Client: The target is a DUF5318 domain-containing protein from Acidithrix, possibly just one domain of it: MERQSKIDISGVNERTVDFVLARRALLRAFGRGEVLKTEICDAQPELMRAALNLGKPKSSICPICRDTKLVSVYFAFGPKLPAHGRCLNSESEIDSILSRHIDAKVYEVEVCLNCKWNHLDRLLAPFVFGEESA

The starting binder is a nanobody: QVQLVESGGGLVQPGGSLRLSCAASRSISGIFEVGWYRQAPGKERESVASHYIDGSTNYADSVKGRFTISRDNAKNTVYLQMNSLKPEDTAVYYCTTKKFLGRELSWGQGTQVTVSS

Co-folded model of the target and the binder:
């Protein structure tokens, strides 16, 4: 317990951006035939590998194939992190990244392992007083 | 499979301004990164500006404070506002998109910007 400290990612001292409205709008456009399945079921190979190896099961089912439960994966980006992103495998690693890297961003991504649907769910970032990143 | 077509390039005097537009053939809503690269004669392509799905941006040091990238998802269009242009900004400018964790950029055909007296 003394070896690990957590930042409360659901509360104080973090910024959260939710992509629910964007997700809803995209799914409505798909239902109207304005967006092709191939345009939204297009998870890139690295994302699919992360989902297969490190995906965390969700209770929700893929909105496209309606057959497979989704998984969540987490990727960190920042000036002091690899340019291609760092896949994270635990909540403690998320907390560690956000506490150590004031310019870091962690994307939570849902992925369907069956049809390759993928969408950003949330962005998590450290709350930084008195300075704005460029 | 996204087709990107740039426009708005041309000849301008130093200190002038140009606005580049990039029309996409399909929706850019949900595209993780859109951006602009440029290639000057005899040089490799270099990143100029990026706009990410979360609204954040990144700029090459040589253009910070002078260039502004934006995207209009409803119009499927990416813009680059270029102010205080210098001869060193002379290049072919390319619009790009990149999917989340994608290995390759999608590229437009390019538009020439020339900054000269």
């Amino acid at each position: 317990m003394e070896r690990q400290s957590k930042i409360d990612i659901s509360g104080v001292n973090e910024r959260t951006v939710d992509f629910v409205l964007a997700r809803r709008a995209l799914l409505r456009a798909f239902g109207r035939g304005e967006v092709l399945k191939t345009e939204i079921c297009d998870a890139q190979p690295e994302l699919m590998r992360a989902a297969l190896n490190l995906g965390k099961p969700k209770s929700s089912i893929c909105p496209i194939c309606r057959d497979t439960k989704l998984v969540s994966v987490y990727f960190a980006f920042g000036p002091k992190l690899p340019a291609h992103g760092r896949c994270l495998n635990s909540e403690s690693e998320i907390d560690s990244i956000l506490s150590r890297h004031i310019d870091a961003k962690v994307y939570e991504v849902e992925v369907c392992l069956n049809c390759k649907w993928n969408h950003l769910d949330r962005l998590l970032a450290p709350f930084v007083f008195g300075e704005e990143s460029a | 499979q996204v087709q990107l077509v740039e426009s708005g390039g041309g000849l301008v005097q130093p200190g002038g301004s140009l606005r580049l537009s990039c029309a996409a053939s399909r929706s850019i809503s949900g595209i993780f990164e859109v951006g602009w690269y440029r290639q000057a004669p005899g040089k490799e392509r270099e990143s100029v500006a990026s706009h990410y799905i979360d609204g954040s941006t990144n700029y090459a040091d040589s253009v910070k404070g002078r260039f502004t990238i934006s995207r209009d998802n409803a119009k499927n269009t990416v813009y680059l506002q270029m102010n205080s242009l210098k001869p060193e900004d002379t290049a072919v400018y390319y619009c790009t998109t990149k999917k989340f964790l994608g290995r390759e950029l999608s590229w437009g055909q390019g538009t020439q910007v020339t900054v000269s007296s």

What is the site like?

Consultant: The target offers a hydrophobic patch of Leu47, Phe75, Phe77, Tyr107, Val109 and Leu120, with acidic Glu39, Asp42 and Glu46 and basic Lys105 nearby. The binder approaches with all three CDR loops. Numbering runs sequentially along each chain, not by an antibody scheme. All structures and binding outcomes here are predicted by modelling, not measured.

Client: In the first round, does S56K tighten or loosen the modelled complex?

Consultant: It loosens it. The binder's Ser56, in CDR2, hydrogen-bonds to target Lys105. Lysine only grazes that residue and the pose shifts, plausibly because like charges repel. The starting design remains the incumbent, our best so far.

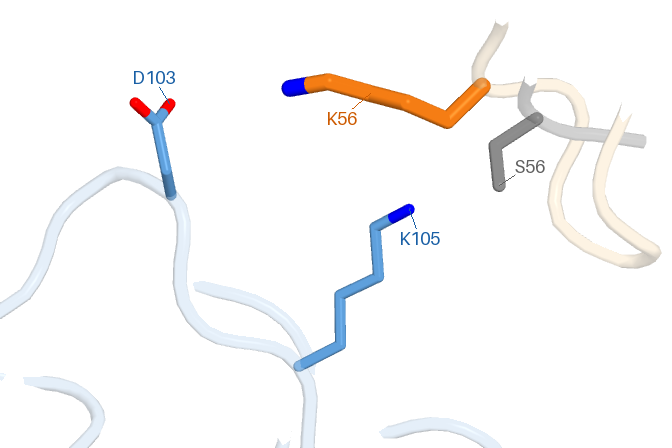
S56K near target Asp103 and Lys105, with the old side chain gray, the new one orange and target residues blue. Dashes in these pictures mark polar contacts in a single prediction; the text goes by what most predictions agree on, which may be fewer bonds.

Client: Does F32V+F100P damage the interface?

Consultant: Yes, binding likely suffers badly, and no reliable pose emerges. The binder's Phe32, in CDR1, rests against target Tyr107, while its Phe100, in CDR3, covers the hydrophobic patch. Losing both rings probably removes much buried surface, though neither swap can be blamed alone.

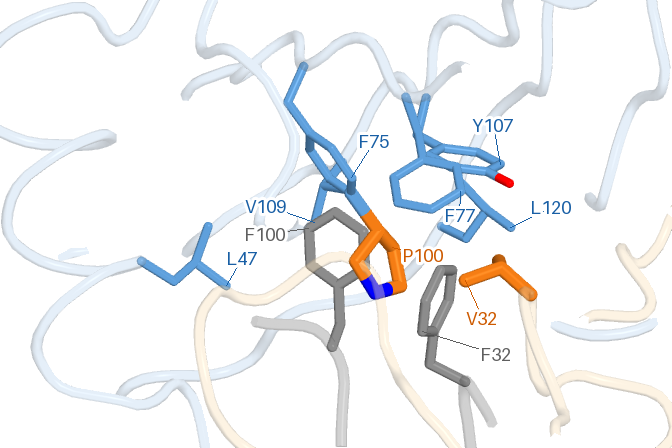
F32V+F100P with target Leu47, Phe75, Phe77 and Tyr107.

Client: Is F100L+G102V expected to keep, gain or lose binding?

Consultant: It is likely to lose a great deal, with no dependable placement. Leucine may underfill the space the binder's Phe100 occupies, or valine may strain CDR3 where Gly102 brushes target Gln44.

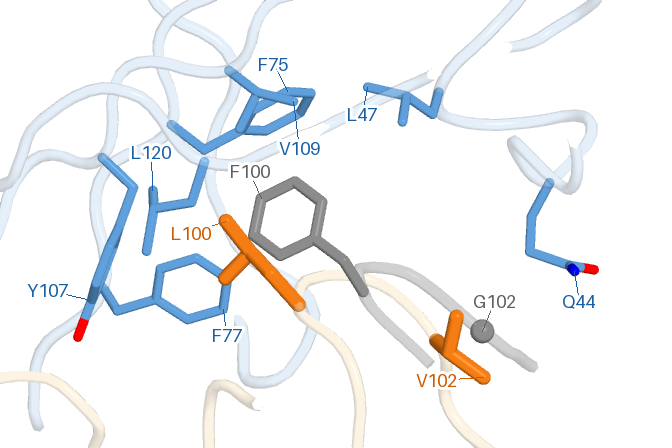
F100L+G102V with target Gln44, Leu47, Phe75 and Phe77.

Client: Does K99R make the modelled complex tighter or looser?

Consultant: Neither; it is about unchanged. The binder's Lys99, in CDR3, touches target Gln44 and forms a salt bridge with Asp42. Arginine keeps the bridge and hydrogen-bonds to target Glu39's backbone, so either positive side chain seems to serve. The incumbent keeps lysine.

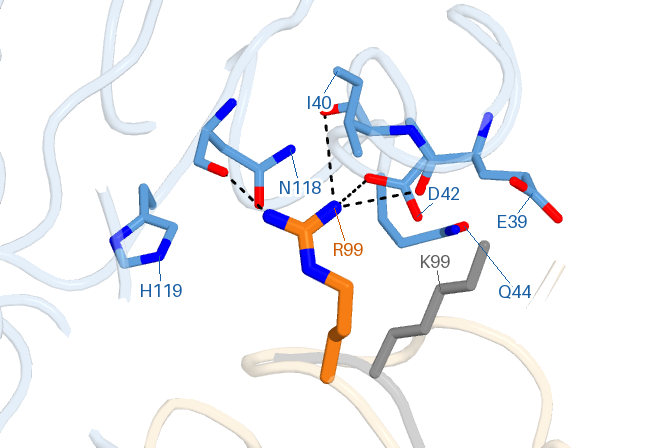
K99R with target Glu39, Asp42 and Gln44.

Client: Does D54Y+T57V harm the interface?

Consultant: Yes, binding likely suffers severely, and the binder cannot be placed with confidence. Its Asp54, in CDR2, pairs with target Lys105 and hydrogen-bonds to Tyr107, whereas its Thr57 hardly reaches the target. Losing the charge pair is the likelier cause, but the swaps come together.

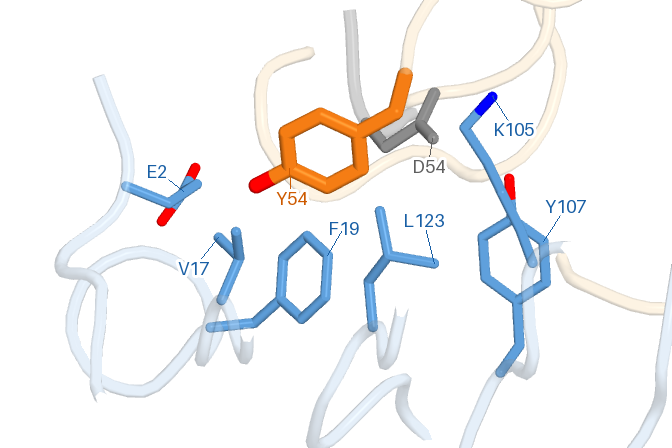
D54Y with target Phe19, Lys105, Tyr107 and Leu123.

Client: Should I53V+L101N keep, gain or lose binding?

Consultant: It is likely to gain, and becomes the incumbent. In a shifted pose, the binder's Val53 meets target Phe19 and Tyr107, where Ile53 met Leu120. Its Leu101 lay against target Glu46, Leu47 and Phe75; Asn101 instead hydrogen-bonds to Asp42 and Asn118. The binder's Phe32 also reaches target Phe77, while its Ser56 loses the bond to Lys105. The new polar contacts may help, but neither swap is isolated.

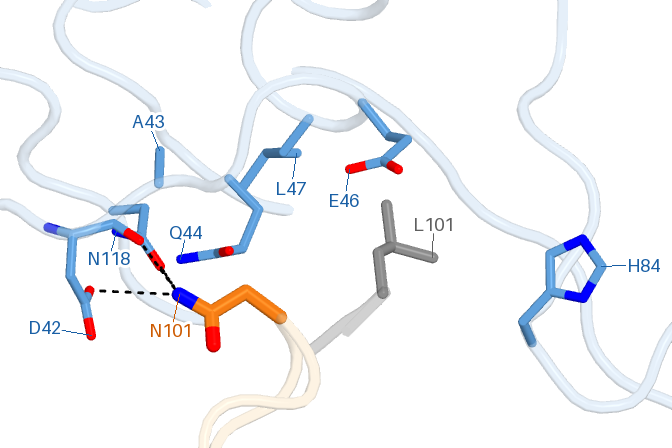
L101N with target Asp42, Gln44, Leu47 and Asn118.

Client: In the model, does F32M+N101I tighten or loosen that complex?

Consultant: It loosens it greatly, leaving no trustworthy pose. The binder gives up Phe32's ring, now against target Phe77, Tyr107 and Leu120, along with Asn101's hydrogen bonds. Either loss could matter.

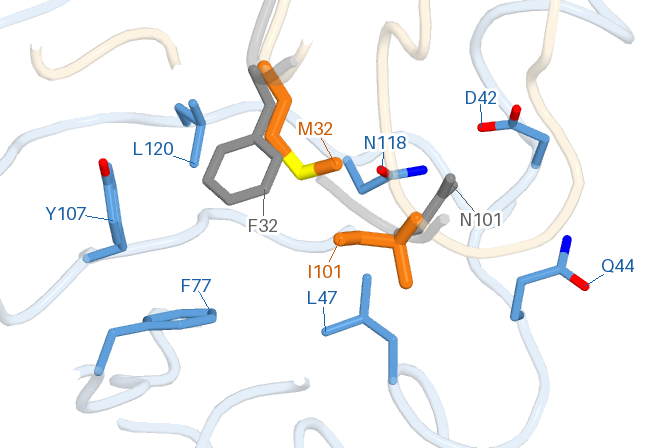
F32M+N101I laid onto the earlier pose, with target Asp42, Phe77, Tyr107 and Asn118.

Client: Is F32I+D54E damaging?

Consultant: Yes, binding likely suffers heavily, and the model settles on no clear arrangement. Isoleucine may fit the target's aromatic residues less well than a flat ring. Glutamate keeps the charge of the binder's Asp54, but its extra length could misalign the bridge to target Lys105.

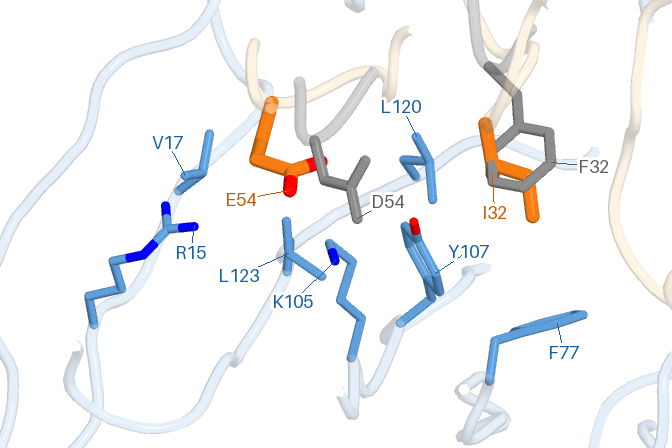
F32I+D54E with target Phe77, Lys105, Tyr107 and Leu120.

Client: What is expected of G30K: binding kept, gained or lost?

Consultant: Likely gained, making this the incumbent. The binder's Gly30, in CDR1, scarcely contacts target Ala22 and Leu120. Lysine lies along target Leu26 and Ile40, forms a salt bridge with Asp42, and hydrogen-bonds to Asn118 and the Ile40 backbone. The pose shifts, returning the binder's Val53 to target Leu120. A long carbon chain with a positive tip appears well suited to this partly oily, partly acidic spot.

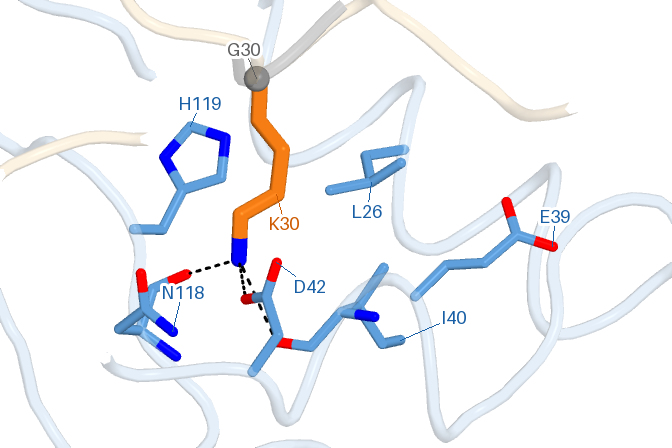
G30K with target Leu26, Ile40, Asp42 and Asn118, the old binder laid onto the new pose.

Client: Does G102P tighten or loosen the predicted complex?

Consultant: It loosens it sharply, with no credible pose. The binder's Gly102 only skims target Gln44 and His84, so lost contacts explain little. Proline restricts the backbone and may prevent the turn CDR3 needs.

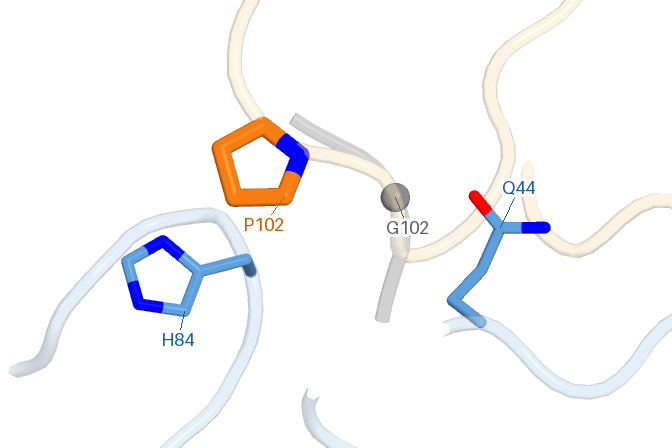
G102P laid onto the earlier pose, with target Gln44 and His84.

Client: Does R26V+S27K hurt the interface?

Consultant: Yes, binding likely suffers greatly. In CDR1, the binder's Arg26 forms a salt bridge with target Glu39, and its Ser27 backbone hydrogen-bonds to the same residue. Val26 makes no lasting contact, and Lys27 keeps only the touch on target Val35. Moving the positive charge one position along apparently fails to replace the hold on Glu39.

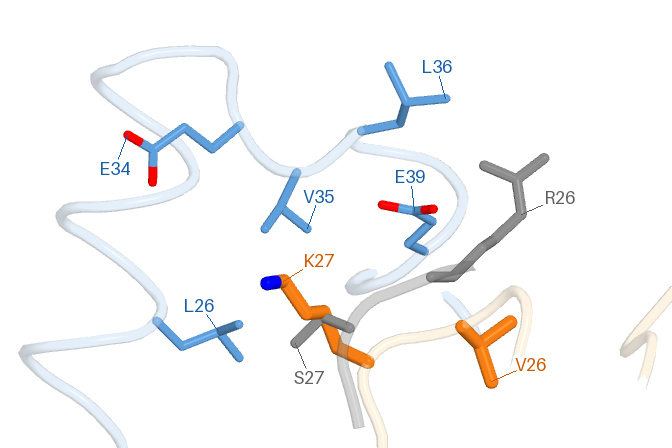
R26V+S27K with target Val35, Leu36 and Glu39.

Client: Is N101R expected to keep, gain or lose binding?

Consultant: It is likely to keep it. In the current pose, the binder's Asn101 touches target Leu47 and Phe75 and hydrogen-bonds to the Leu47 and His84 backbones. Arginine bonds to the His84 and Gly85 backbones and adds a salt bridge with target Glu46, but the binder's Arg103 loses His84. The gains and losses may cancel, and asparagine stays.

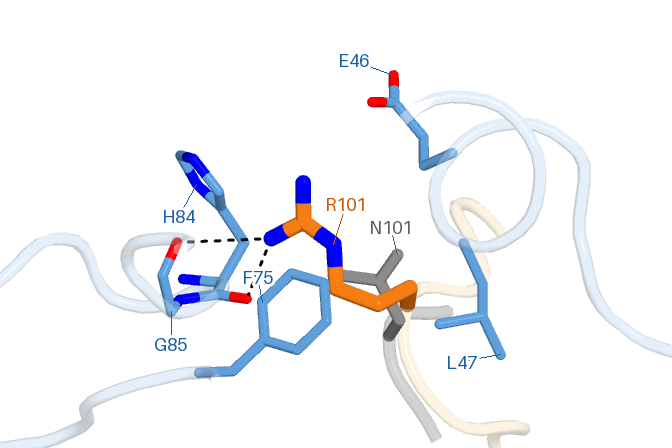
N101R with target Glu46, Leu47, His84 and Gly85.

Client: Is the modelled complex tighter or looser with S56P?

Consultant: Much looser. The binder's Ser56, which has regained its hydrogen bond to target Lys105, becomes a proline that merely leans on it. The binder's Asp54 also loses its salt bridge there. As with lysine earlier, replacing the small hydroxyl side chain seems to upset this polar contact.

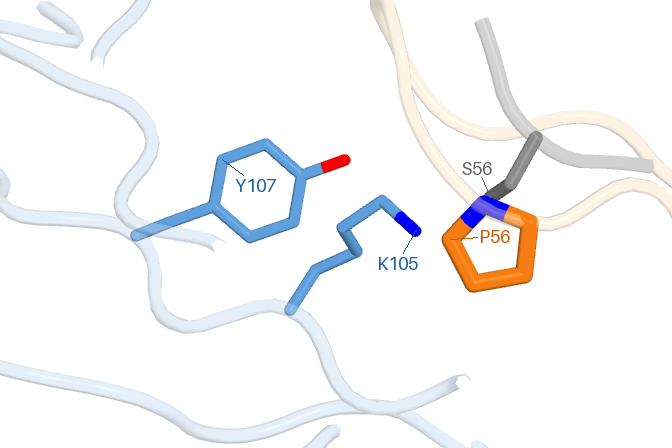
S56P with target Lys105 and Tyr107, the old binder laid onto the new pose.

Client: Does K30I+F100Y impair the interface?

Consultant: Yes, binding likely suffers badly, and no convincing pose remains. Isoleucine cannot reproduce the binder's Lys30 bonds to target Asp42 and Asn118, and tyrosine may push a hydroxyl into the hydrophobic patch. The pair leaves open whether tyrosine alone would be tolerated.

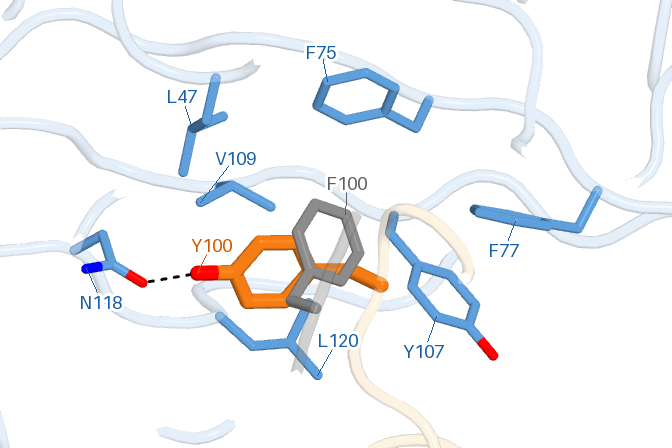
F100Y with target Leu47, Phe75, Phe77 and Tyr107.

Client: Would S29K+V53M keep, gain or lose binding?

Consultant: It is likely to gain, and takes over as incumbent. The binder's Ser29 just grazes target Leu26, whereas Lys29 lies against Leu26 and Ala29. Its Met53 retains Val53's contact with target Leu120 and adds His119. Both longer side chains plausibly bury more surface, despite the binder's Ser27 losing its bond to target Glu39, so they share the credit.

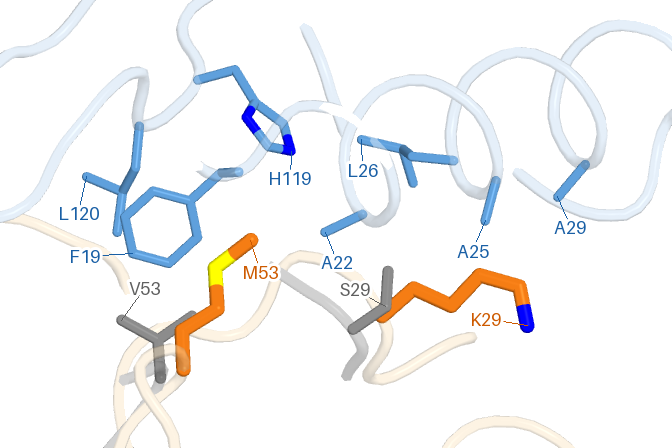
S29K+V53M with target Leu26, Ala29, His119 and Leu120.

Client: Does K98F+K99H tighten or loosen the computed complex?

Consultant: It loosens it drastically, and the placement becomes uncertain. The binder's Lys98 is only lightly in touch with target Ala83, but its Lys99 pairs with Asp42. Histidine, shorter and mostly neutral, probably cannot sustain that bridge, though the bulky Phe98 could also disturb CDR3.

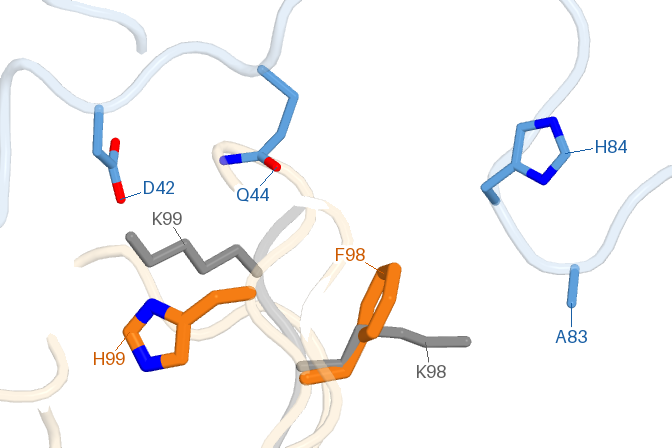
K98F+K99H laid onto the earlier pose, with target Asp42, Gln44, Ala83 and His84.

Client: Is the interface damaged by F100G+G102P?

Consultant: Yes, binding likely suffers severely, with no reliable pose. Glycine removes the binder's ring from the hydrophobic patch. However, G102P alone is already very harmful in the predictions, so this says little about position 100 itself.

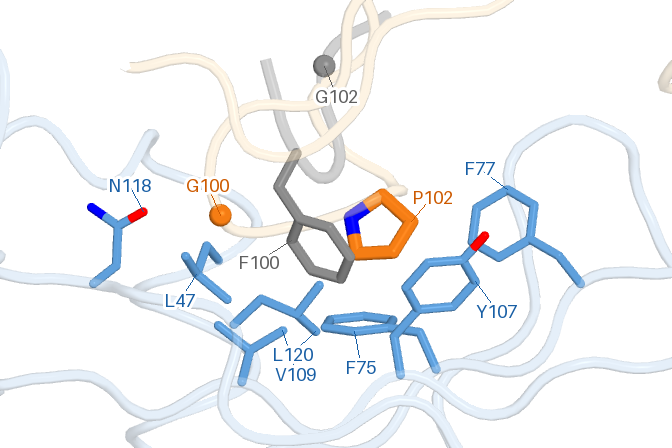
F100G+G102P with target Leu47, Phe75, Phe77 and Tyr107.

Client: Is D54H expected to keep, gain or lose binding?

Consultant: It is likely to lose much of it. Like the binder's Asp54, histidine touches target Phe19, Tyr107 and Leu123 and hydrogen-bonds to Tyr107. But the salt bridge to target Lys105 disappears, as does the bond from the binder's Ser56 to that lysine. This points to the negative charge as what matters.

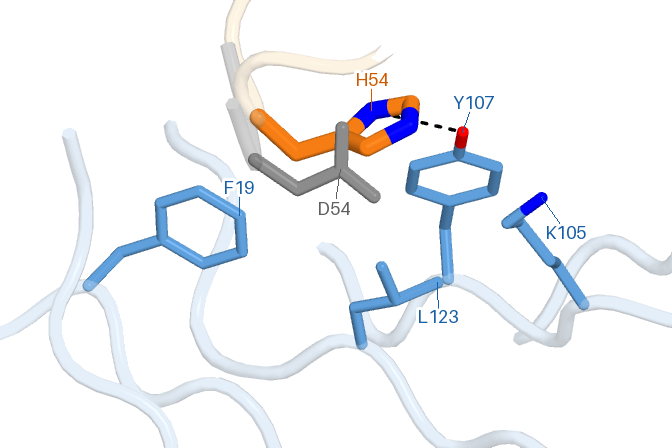
D54H with target Phe19, Lys105, Tyr107 and Leu123.

Client: Which design is best overall?

Consultant: The one carrying S29K+G30K+I53M+L101N, predicted to bind far better than the start, with a confidently modelled interface: QVQLVESGGGLVQPGGSLRLSCAASRSIKKIFEVGWYRQAPGKERESVASHYMDGSTNYADSVKGRFTISRDNAKNTVYLQMNSLKPEDTAVYYCTTKKFNGRELSWGQGTQVTVSS

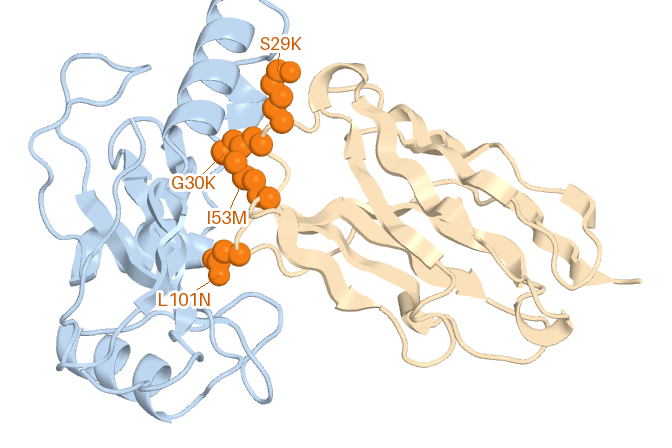
The final complex, with the target pale blue, the binder pale orange and side chains that differ from the start as orange spheres.

Client: What does this target want from a binder?

Consultant: The predictions favor aromatic rings at binder positions 100 and 32 over the hydrophobic patch, although both phenylalanines are only ever replaced alongside another swap. They favor positive side chains at 26, facing target Glu39, and at 30 and 99, facing target Asp42. Opposite target Lys105, they favor aspartate at 54 with serine at 56.

At the margins, long side chains at binder positions 29 and 53 do well together, and 101 accepts asparagine or arginine, both able to hydrogen-bond to the target's backbone. The changes to avoid are proline at 56 or 102, lysine at 56, and removing the charges that anchor the binder around the patch.